User: How does this starting nanobody (VHH) sit on its target, an RNA polymerase sigma-70 domain-containing protein from Bacillaceae?

Target: MQSLNYEDQALWARWKEWKDPAAGDDLMRRYMPLVTYHVGRISIGLPKSVHKEDLISLGMLGLYDALEKFDPGRDLKFDTYASFRIRGAIIDGLRKEDWLPRTSREKKKK

Starting design: QVQLVESGGGLVQAGGSLRLSCAASGFTEPPDQMYWYRQAPGKEREWVAAIDVASGATEYADSVKGRFTISRDNAKNTVYLQMNSLKPEDTAVYYCYVYQGGEYWGQGTQVTVSA

Modelled complex:
Amino acid sequence: MQSLNYEDQALWARWKEWKDPAAGDDLMRRYMPLVTYHVGRISIGLPKSVHKEDLISLGMLGLYDALEKFDPGRDLKFDTYASFRIRGAIIDGLRKEDWLPRTSREKKKK
Amino acid sequence: QVQLVESGGGLVQAGGSLRLSCAASGFTEPPDQMYWYRQAPGKEREWVAAIDVASGATEYADSVKGRFTISRDNAKNTVYLQMNSLKPEDTAVYYCYVYQGGEYWGQGTQVTVSA
Repeated sequence: MQSLNYEDQALWARWKEWKDPAAGDDLMRRYMPLVTYHVGRISIGLPKSVHKEDLISLGMLGLYDALEKFDPGRDLKFDTYASFRIRGAIIDGLRKEDWLPRTSREKKKK
Repeated sequence: QVQLVESGGGLVQAGGSLRLSCAASGFTEPPDQMYWYRQAPGKEREWVAAIDVASGATEYADSVKGRFTISRDNAKNTVYLQMNSLKPEDTAVYYCYVYQGGEYWGQGTQVTVSA
């Protein structure tokens, strides 16, 4: 019931069972819109000096981590699982690079 | 304005349990996700658990998986962290966190686990 189409099942089998690099690339391409969606959500309120390319790169690391760790047999949709990893990677990267607005840091410091 | 208020911290012996709460208010729309972080003395703040508001799905740091449970009461806009089988290494200030147009942190609640 959780599997939505035959193509997805075959693609996940190639990736998880055989570590087929072409399957991994296809999954990354398939879910890139999820990365751009979360970049858009997180970029609201960030200074223009923070480039979307950097956020996309961070999100792609999160997506790849999700591909590595996701169990396709779970009763959980991959896009929901991946959203945790994508957002976490972007926010962690923003924090590590000190790209978050100084006003937020100053208010929190109080 | 946006406020996150944690409660439920305290002193507990190893092996014991605590439940933390985070009451959220002032958001113009529901956050996408809500998080628990913790910071032990002399260490960097680290992620502990997350919940996706829309789906209810949860994720955990490896160090707490199987022992901690994050949950949410959508009607009360409150997030909980049930902490079981507590270890001295869990001693930290625990923070509720939301990213929504910026970072929002609660004031933190102290959890102390004695041997």

Model: It lies against a mostly helical surface. In CDR1, E29 forms a salt bridge with target R41, and D32 with target R41 and R87. Binder Q33, A50, D52 and E59 gather around target F84. In CDR3, Y99 rests on a hydrophobic patch, while Y97 and E103 engage target R95. Numbering is sequential along each chain, not an antibody scheme. All structures and outcomes here are computed, with no experimental confirmation.

User: Is the first step, binder mutation D52V, harmful or helpful?

Model: Very harmful, the prediction says. D52 in CDR2 lies against target F84, and with valine no reliable pose emerges. Valine might seem suited to a phenyl ring, so that contact does not explain the loss.

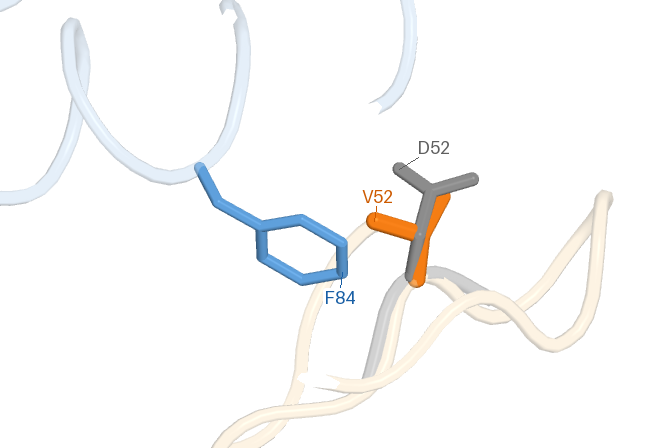
D52V beside target F84, overlaid on the earlier pose, with the old side chain gray, the new one orange and target residues blue. Only one of the repeated predictions is pictured each time, with dashes for its possible hydrogen bonds; the description keeps to bonds found in a majority of the models.

User: Relative to the running best, still the starting design, is T58F a tighter or a looser binder?

Model: Looser, as modelled. T58 in CDR2 only grazes target F84, and the variant's placement is uncertain. A bulky ring may fit this position poorly.

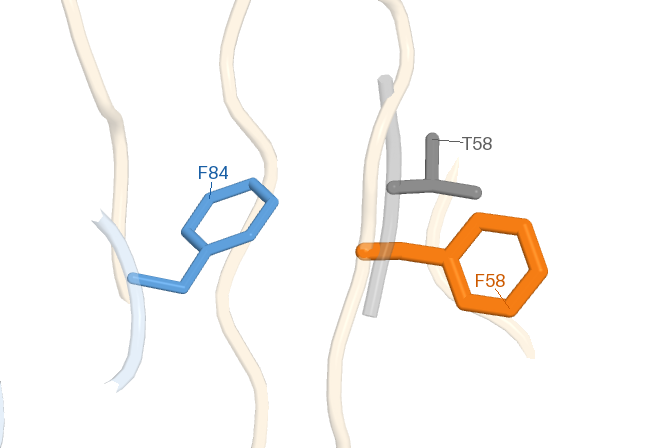
T58F with target F84.

User: Does E103D raise, lower or preserve binding?

Model: It lowers predicted binding sharply. E103 in CDR3 pairs with target R95 and touches target L100, whereas the variant has no dependable pose. Aspartate keeps the charge but is one carbon shorter, which suggests that reach matters.

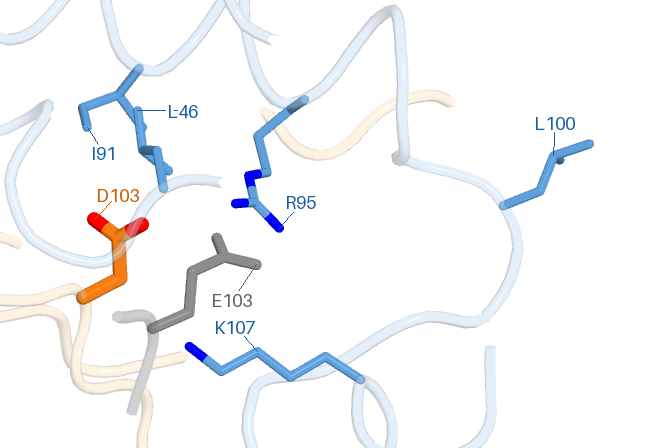
E103D among target L46, I91, R95, L100 and K107.

User: How does predicted affinity change with E103V?

Model: It falls steeply. Valine cannot replace the salt bridge to target R95, and the binding arrangement becomes uncertain. Hydrophobic character near target L100 appears to be no compensation.

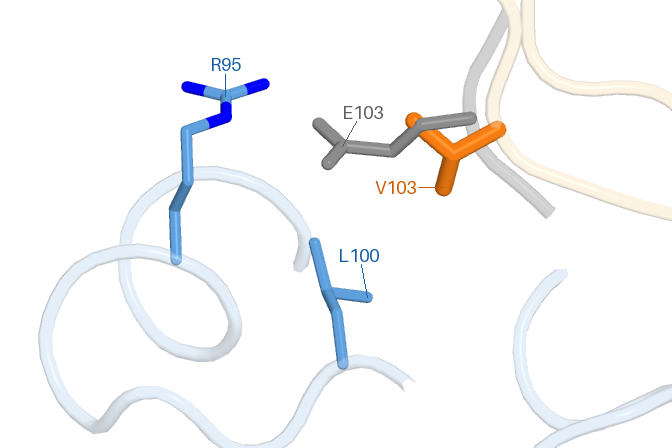
E103V overlaid on the earlier pose, with target R95 and L100.

User: Does E59Y help or harm?

Model: It is predicted to do great harm. E59 in CDR2 forms a salt bridge with target R74 and leans on target Y81 and F84. Tyrosine gives up the charge, and there is no trustworthy pose to show what its ring does instead.

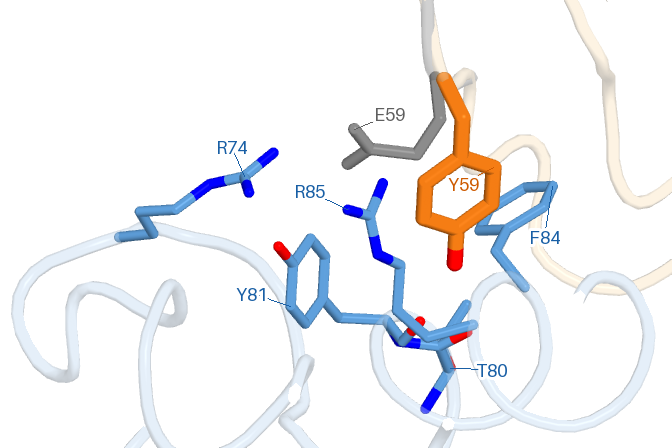
E59Y overlaid on the earlier pose, near target R74, Y81 and F84.

User: Is the Y35F variant tighter or looser?

Model: Much looser, by prediction. Y35 in CDR1 only brushes target R87 and I91, yet removing its hydroxyl leaves the complex unresolved. Such light contacts do not account for so large an effect.

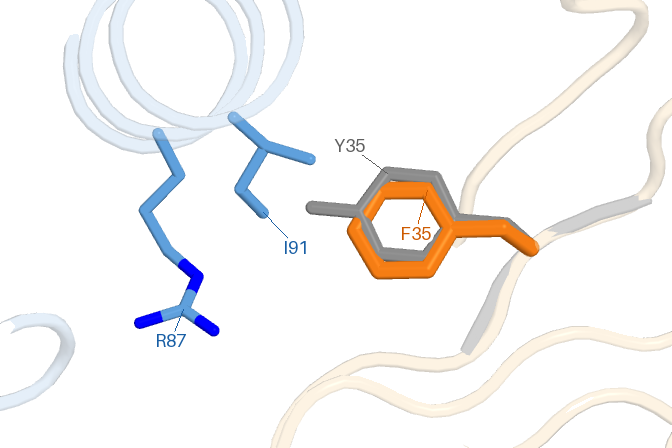
Y35F overlaid on the earlier pose, with target R87 and I91.

User: Do D52V and T58M together raise, lower or preserve binding?

Model: They greatly lower expected binding. Both CDR2 positions start near target F84, and the double variant cannot be placed reliably. D52V is already very damaging alone, so this step says little about methionine.

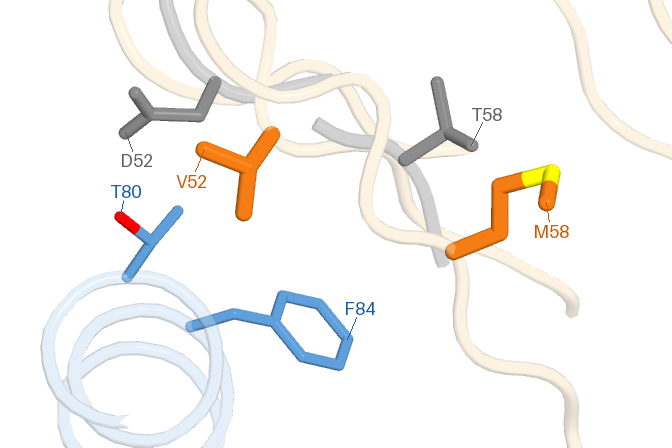
D52V and T58M with target T80 and F84.

User: What happens to predicted affinity with E59G?

Model: It drops a long way, so the starting design remains the running best. Glycine removes the side chain that meets target R74, Y81 and F84, and may also loosen the backbone. No clear pose results.

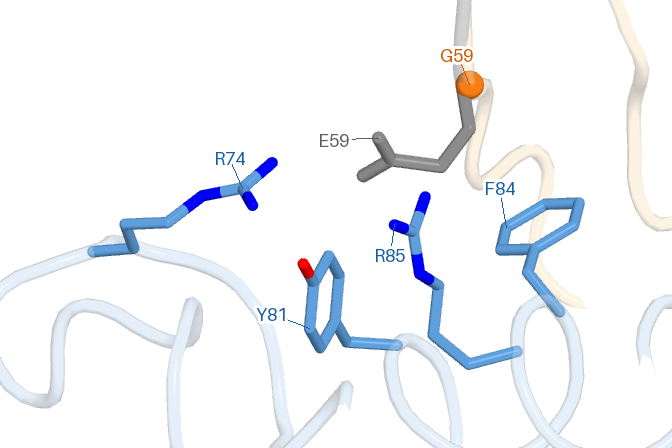
E59G overlaid on the earlier pose, near target R74, Y81 and F84.

User: Is E59F harmful or helpful?

Model: Very helpful in the prediction, and it becomes the running best. The salt bridge to target R74 goes, but the ring nestles against target L76, Y81 and F84. Binder framework residue W47 now meets target F84, while binder D52 trades that contact for target T80. This patch seems to suit a nonpolar ring. Tyrosine differs only by a hydroxyl, which perhaps cannot be accommodated here.

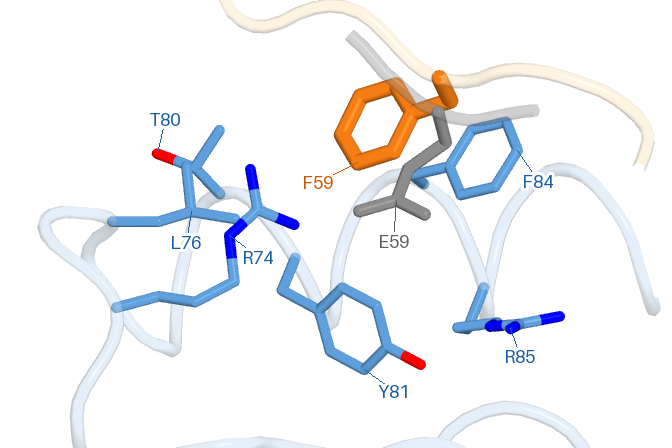
E59F among target R74, L76, T80, Y81, F84 and R85.

User: With F59 carried forward, does S55H make a tighter or a looser binder?

Model: A far looser one, as computed. S55 in CDR2 lightly touches target T80, and the histidine variant finds no convincing pose. The loop may need a small residue here, though the contacts do not establish that.

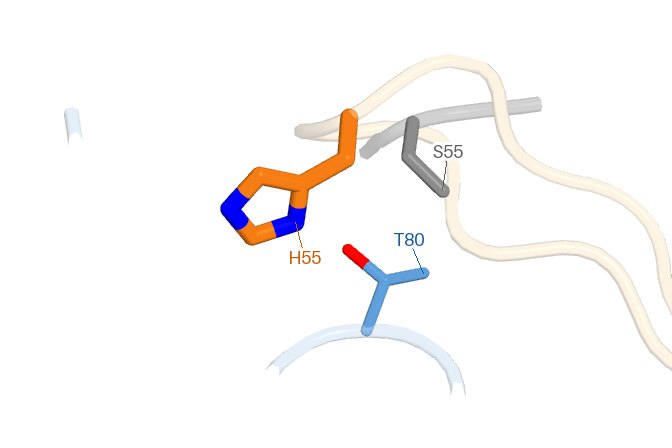
S55H with target T80.

User: Does combining Y99W and Y104R raise, lower or preserve binding?

Model: It raises predicted binding, and both CDR3 mutations join the running best. Like tyrosine, W99 hydrogen-bonds to the backbone of target I42 and contacts target I42, I91 and L100, but it also reaches L46 and L94. Position 104 has no steady target contact before or after. Wider hydrophobic coverage is a plausible reason, although this step isolates neither mutation.

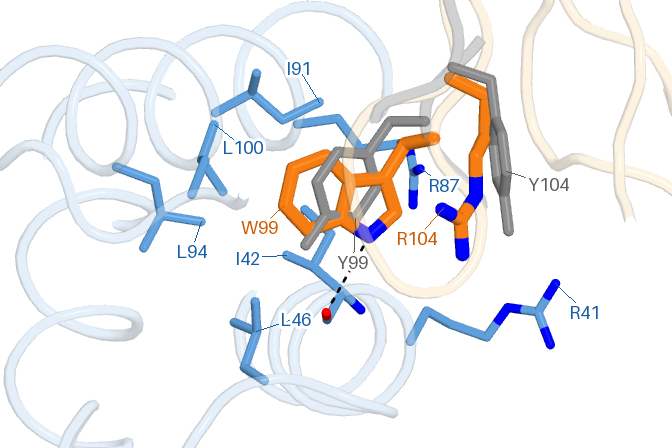
Y99W and Y104R, with target residues including I42, L46, I91, L94 and L100.

User: Describe the change in predicted affinity from D32N with A57F.

Model: It falls heavily. In CDR1, the salt bridges from D32 to target R41 and R87 give way to hydrogen bonds with target Y37, R41 and R87. In CDR2, F57 presses on target L76 and T80, which alanine only skims. The pose shifts, and binder E103 loses its packing against target R95. Lost charge, added bulk or both could be responsible.

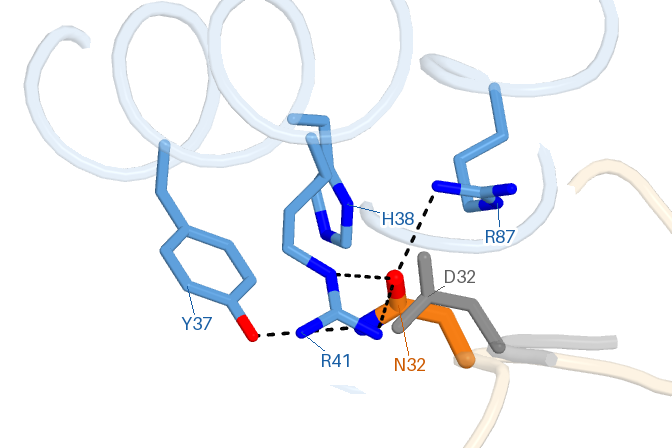
D32N with target Y37, H38, R41 and R87.

User: Does E29Y harm or help?

Model: It is predicted to help, and is carried forward. This CDR1 position exchanges its salt bridge with target R41 for packing against target R41 and I44, and the backbone of binder P30 gains a hydrogen bond to that arginine. Together these seem to outweigh the lost charge pair.

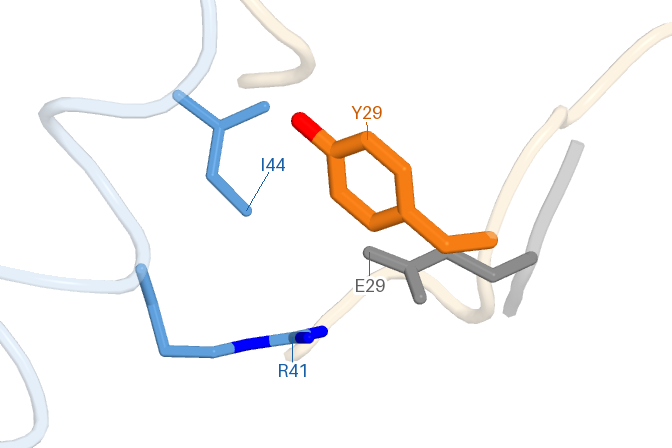
E29Y with target R41 and I44.

User: Relative to this running best, is W99F tighter or looser?

Model: Neither; modelled affinity is about the same, and W99 stays. Phenylalanine loses the hydrogen bond to the backbone of target I42, but still covers target I42, L46, I91 and L94 and also touches L100. Hydrophobic coverage probably matters more here than that bond.

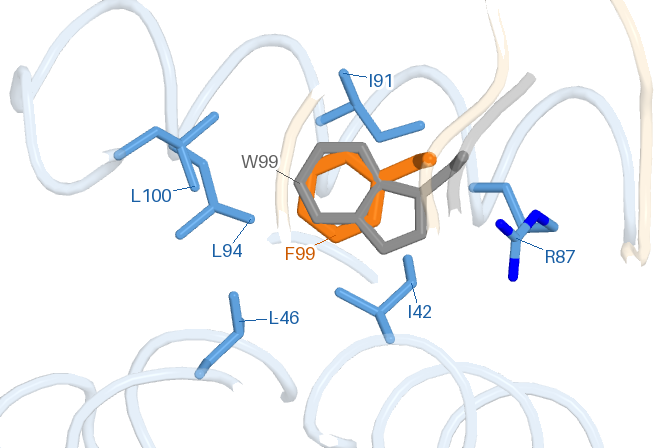
W99F among target I42, L46, R87, I91, L94 and L100.

User: Do Y29R and Y97I together raise, lower or preserve binding?

Model: They lower predicted binding severely, leaving no credible pose. Y29R replaces the ring lying on target R41 and I44 with a positive charge that R41 may repel. Y97I removes a CDR3 hydrogen bond to target R95. Their effects cannot be separated.

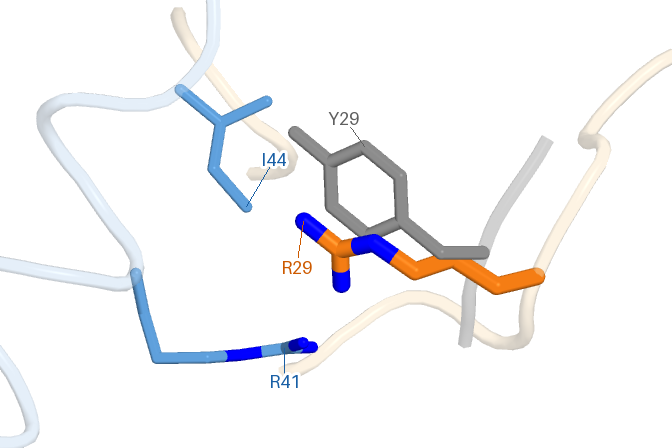
Y29R overlaid on the earlier pose, with target R41 and I44.

User: How does predicted affinity respond to F59N plus E103Q?

Model: It plunges, and the placement becomes unreliable. The binder gives up both its ring against target T80, Y81 and F84 and its charge opposite target R95. Glutamine keeps glutamate's length, but the accompanying mutation prevents a clean test of charge.

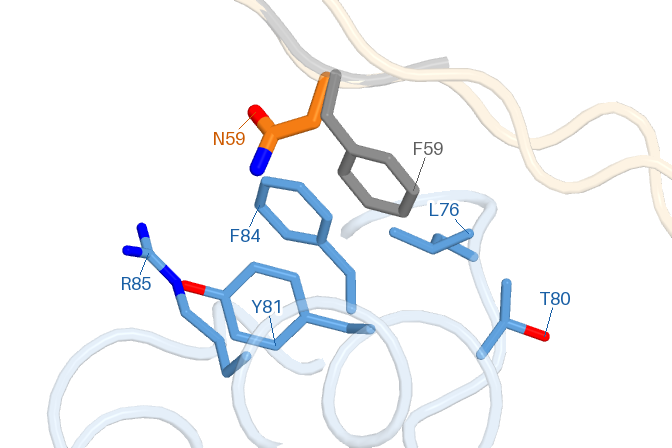
F59N overlaid on the earlier pose, near target T80, Y81 and F84.

User: Is F59S harmful or helpful?

Model: Harmful, according to the prediction. Of target T80, Y81 and F84, serine retains only F84. Binder W47 also loses target F84, and binder D52 loses target T80. New packing by binder D32 on target R41 and binder Q33 on target R87 apparently does not make up for the missing ring.

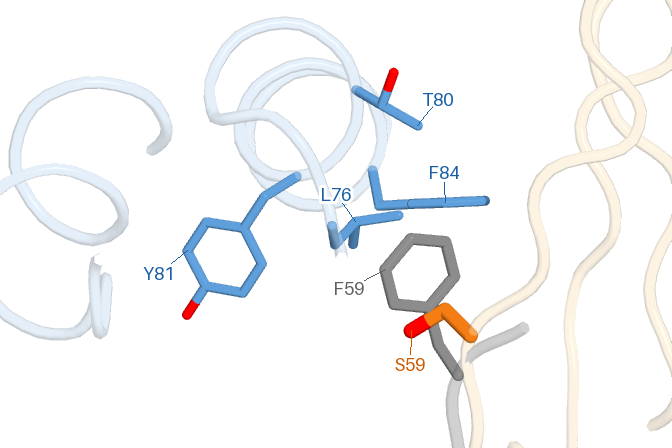
F59S with target L76, T80, Y81 and F84.

User: Is A57L tighter or looser than the running best?

Model: It is expected to be looser. Leucine in CDR2 rests against target L76 and T80, which alanine hardly reaches. The added contact does not explain the decline, though crowding is possible and would fit the earlier variant containing A57F.

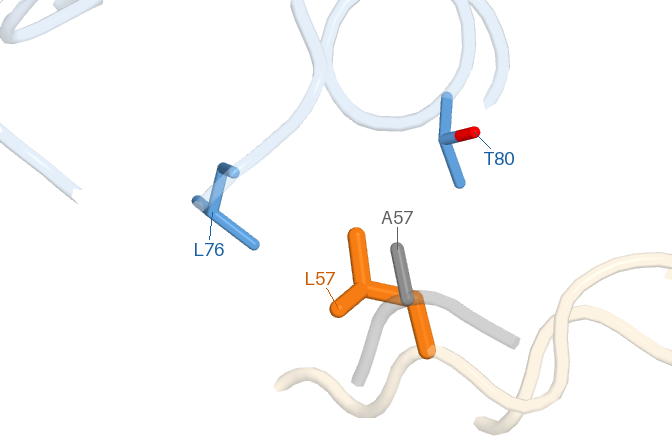
A57L with target L76 and T80.

User: Does E103Y raise, lower or preserve binding?

Model: It lowers computed binding by a wide margin. E103 both lies along target R95 and pairs with its charge, while the tyrosine variant has no well-defined pose. A neutral ring seems a poor substitute for that pairing.

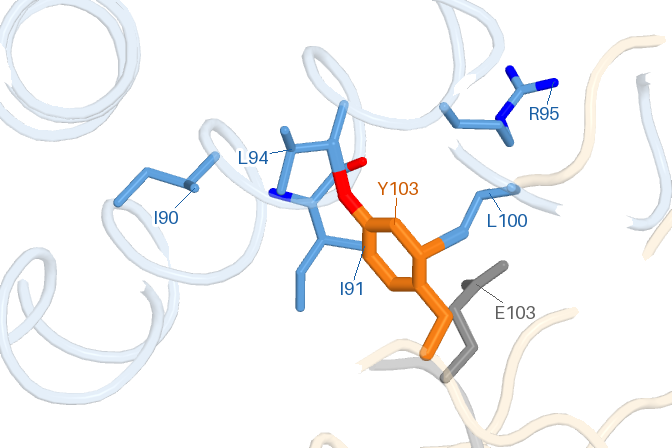
E103Y among target I90, I91, L94, R95 and L100.

User: Which design comes out best overall?

Model: The one carrying E29Y, E59F, Y99W and Y104R. It is predicted to bind far better than the starting design, with a confidently modelled interface.

Final design: QVQLVESGGGLVQAGGSLRLSCAASGFTYPPDQMYWYRQAPGKEREWVAAIDVASGATFYADSVKGRFTISRDNAKNTVYLQMNSLKPEDTAVYYCYVWQGGERWGQGTQVTVSA

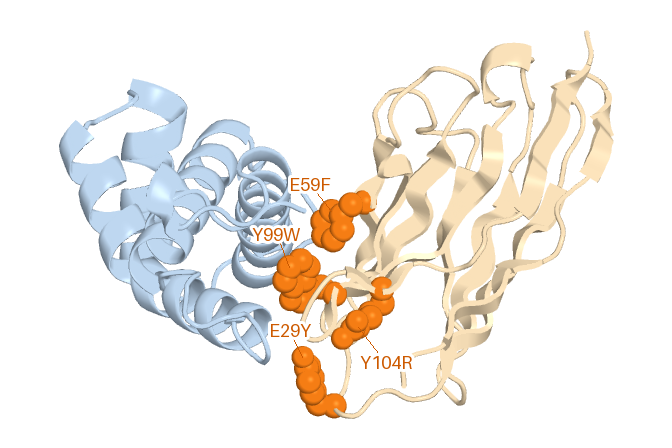
The whole final complex, with the target pale blue, the binder pale orange and side chains that differ from the start as orange spheres.

User: What does this target want from a binder?

Model: The predictions favor aromatic rings at three binder positions. Phenylalanine at 59 covers target T80, Y81 and F84, with binder Q33, W47 and A50 also surrounding F84. Tryptophan or phenylalanine at 99 covers target I42, L46, I91 and L94. Tyrosine at 29 lies against target R41 and I44.

They also favor keeping acidic partners for the target's arginines. Binder E103 pairs with target R95, supported by hydrogen bonds from binder Y37 and Y97, and seems to need both its length and its charge. Binder D32 pairs with target R41 and R87, though no step tests it alone. Binder R104 comes along without a demonstrated role.

On the binder, the predictions argue against tyrosine or very small residues at 59, valine at 52, removing the hydroxyl of Y35, and bulkier side chains at 55, 57 and 58.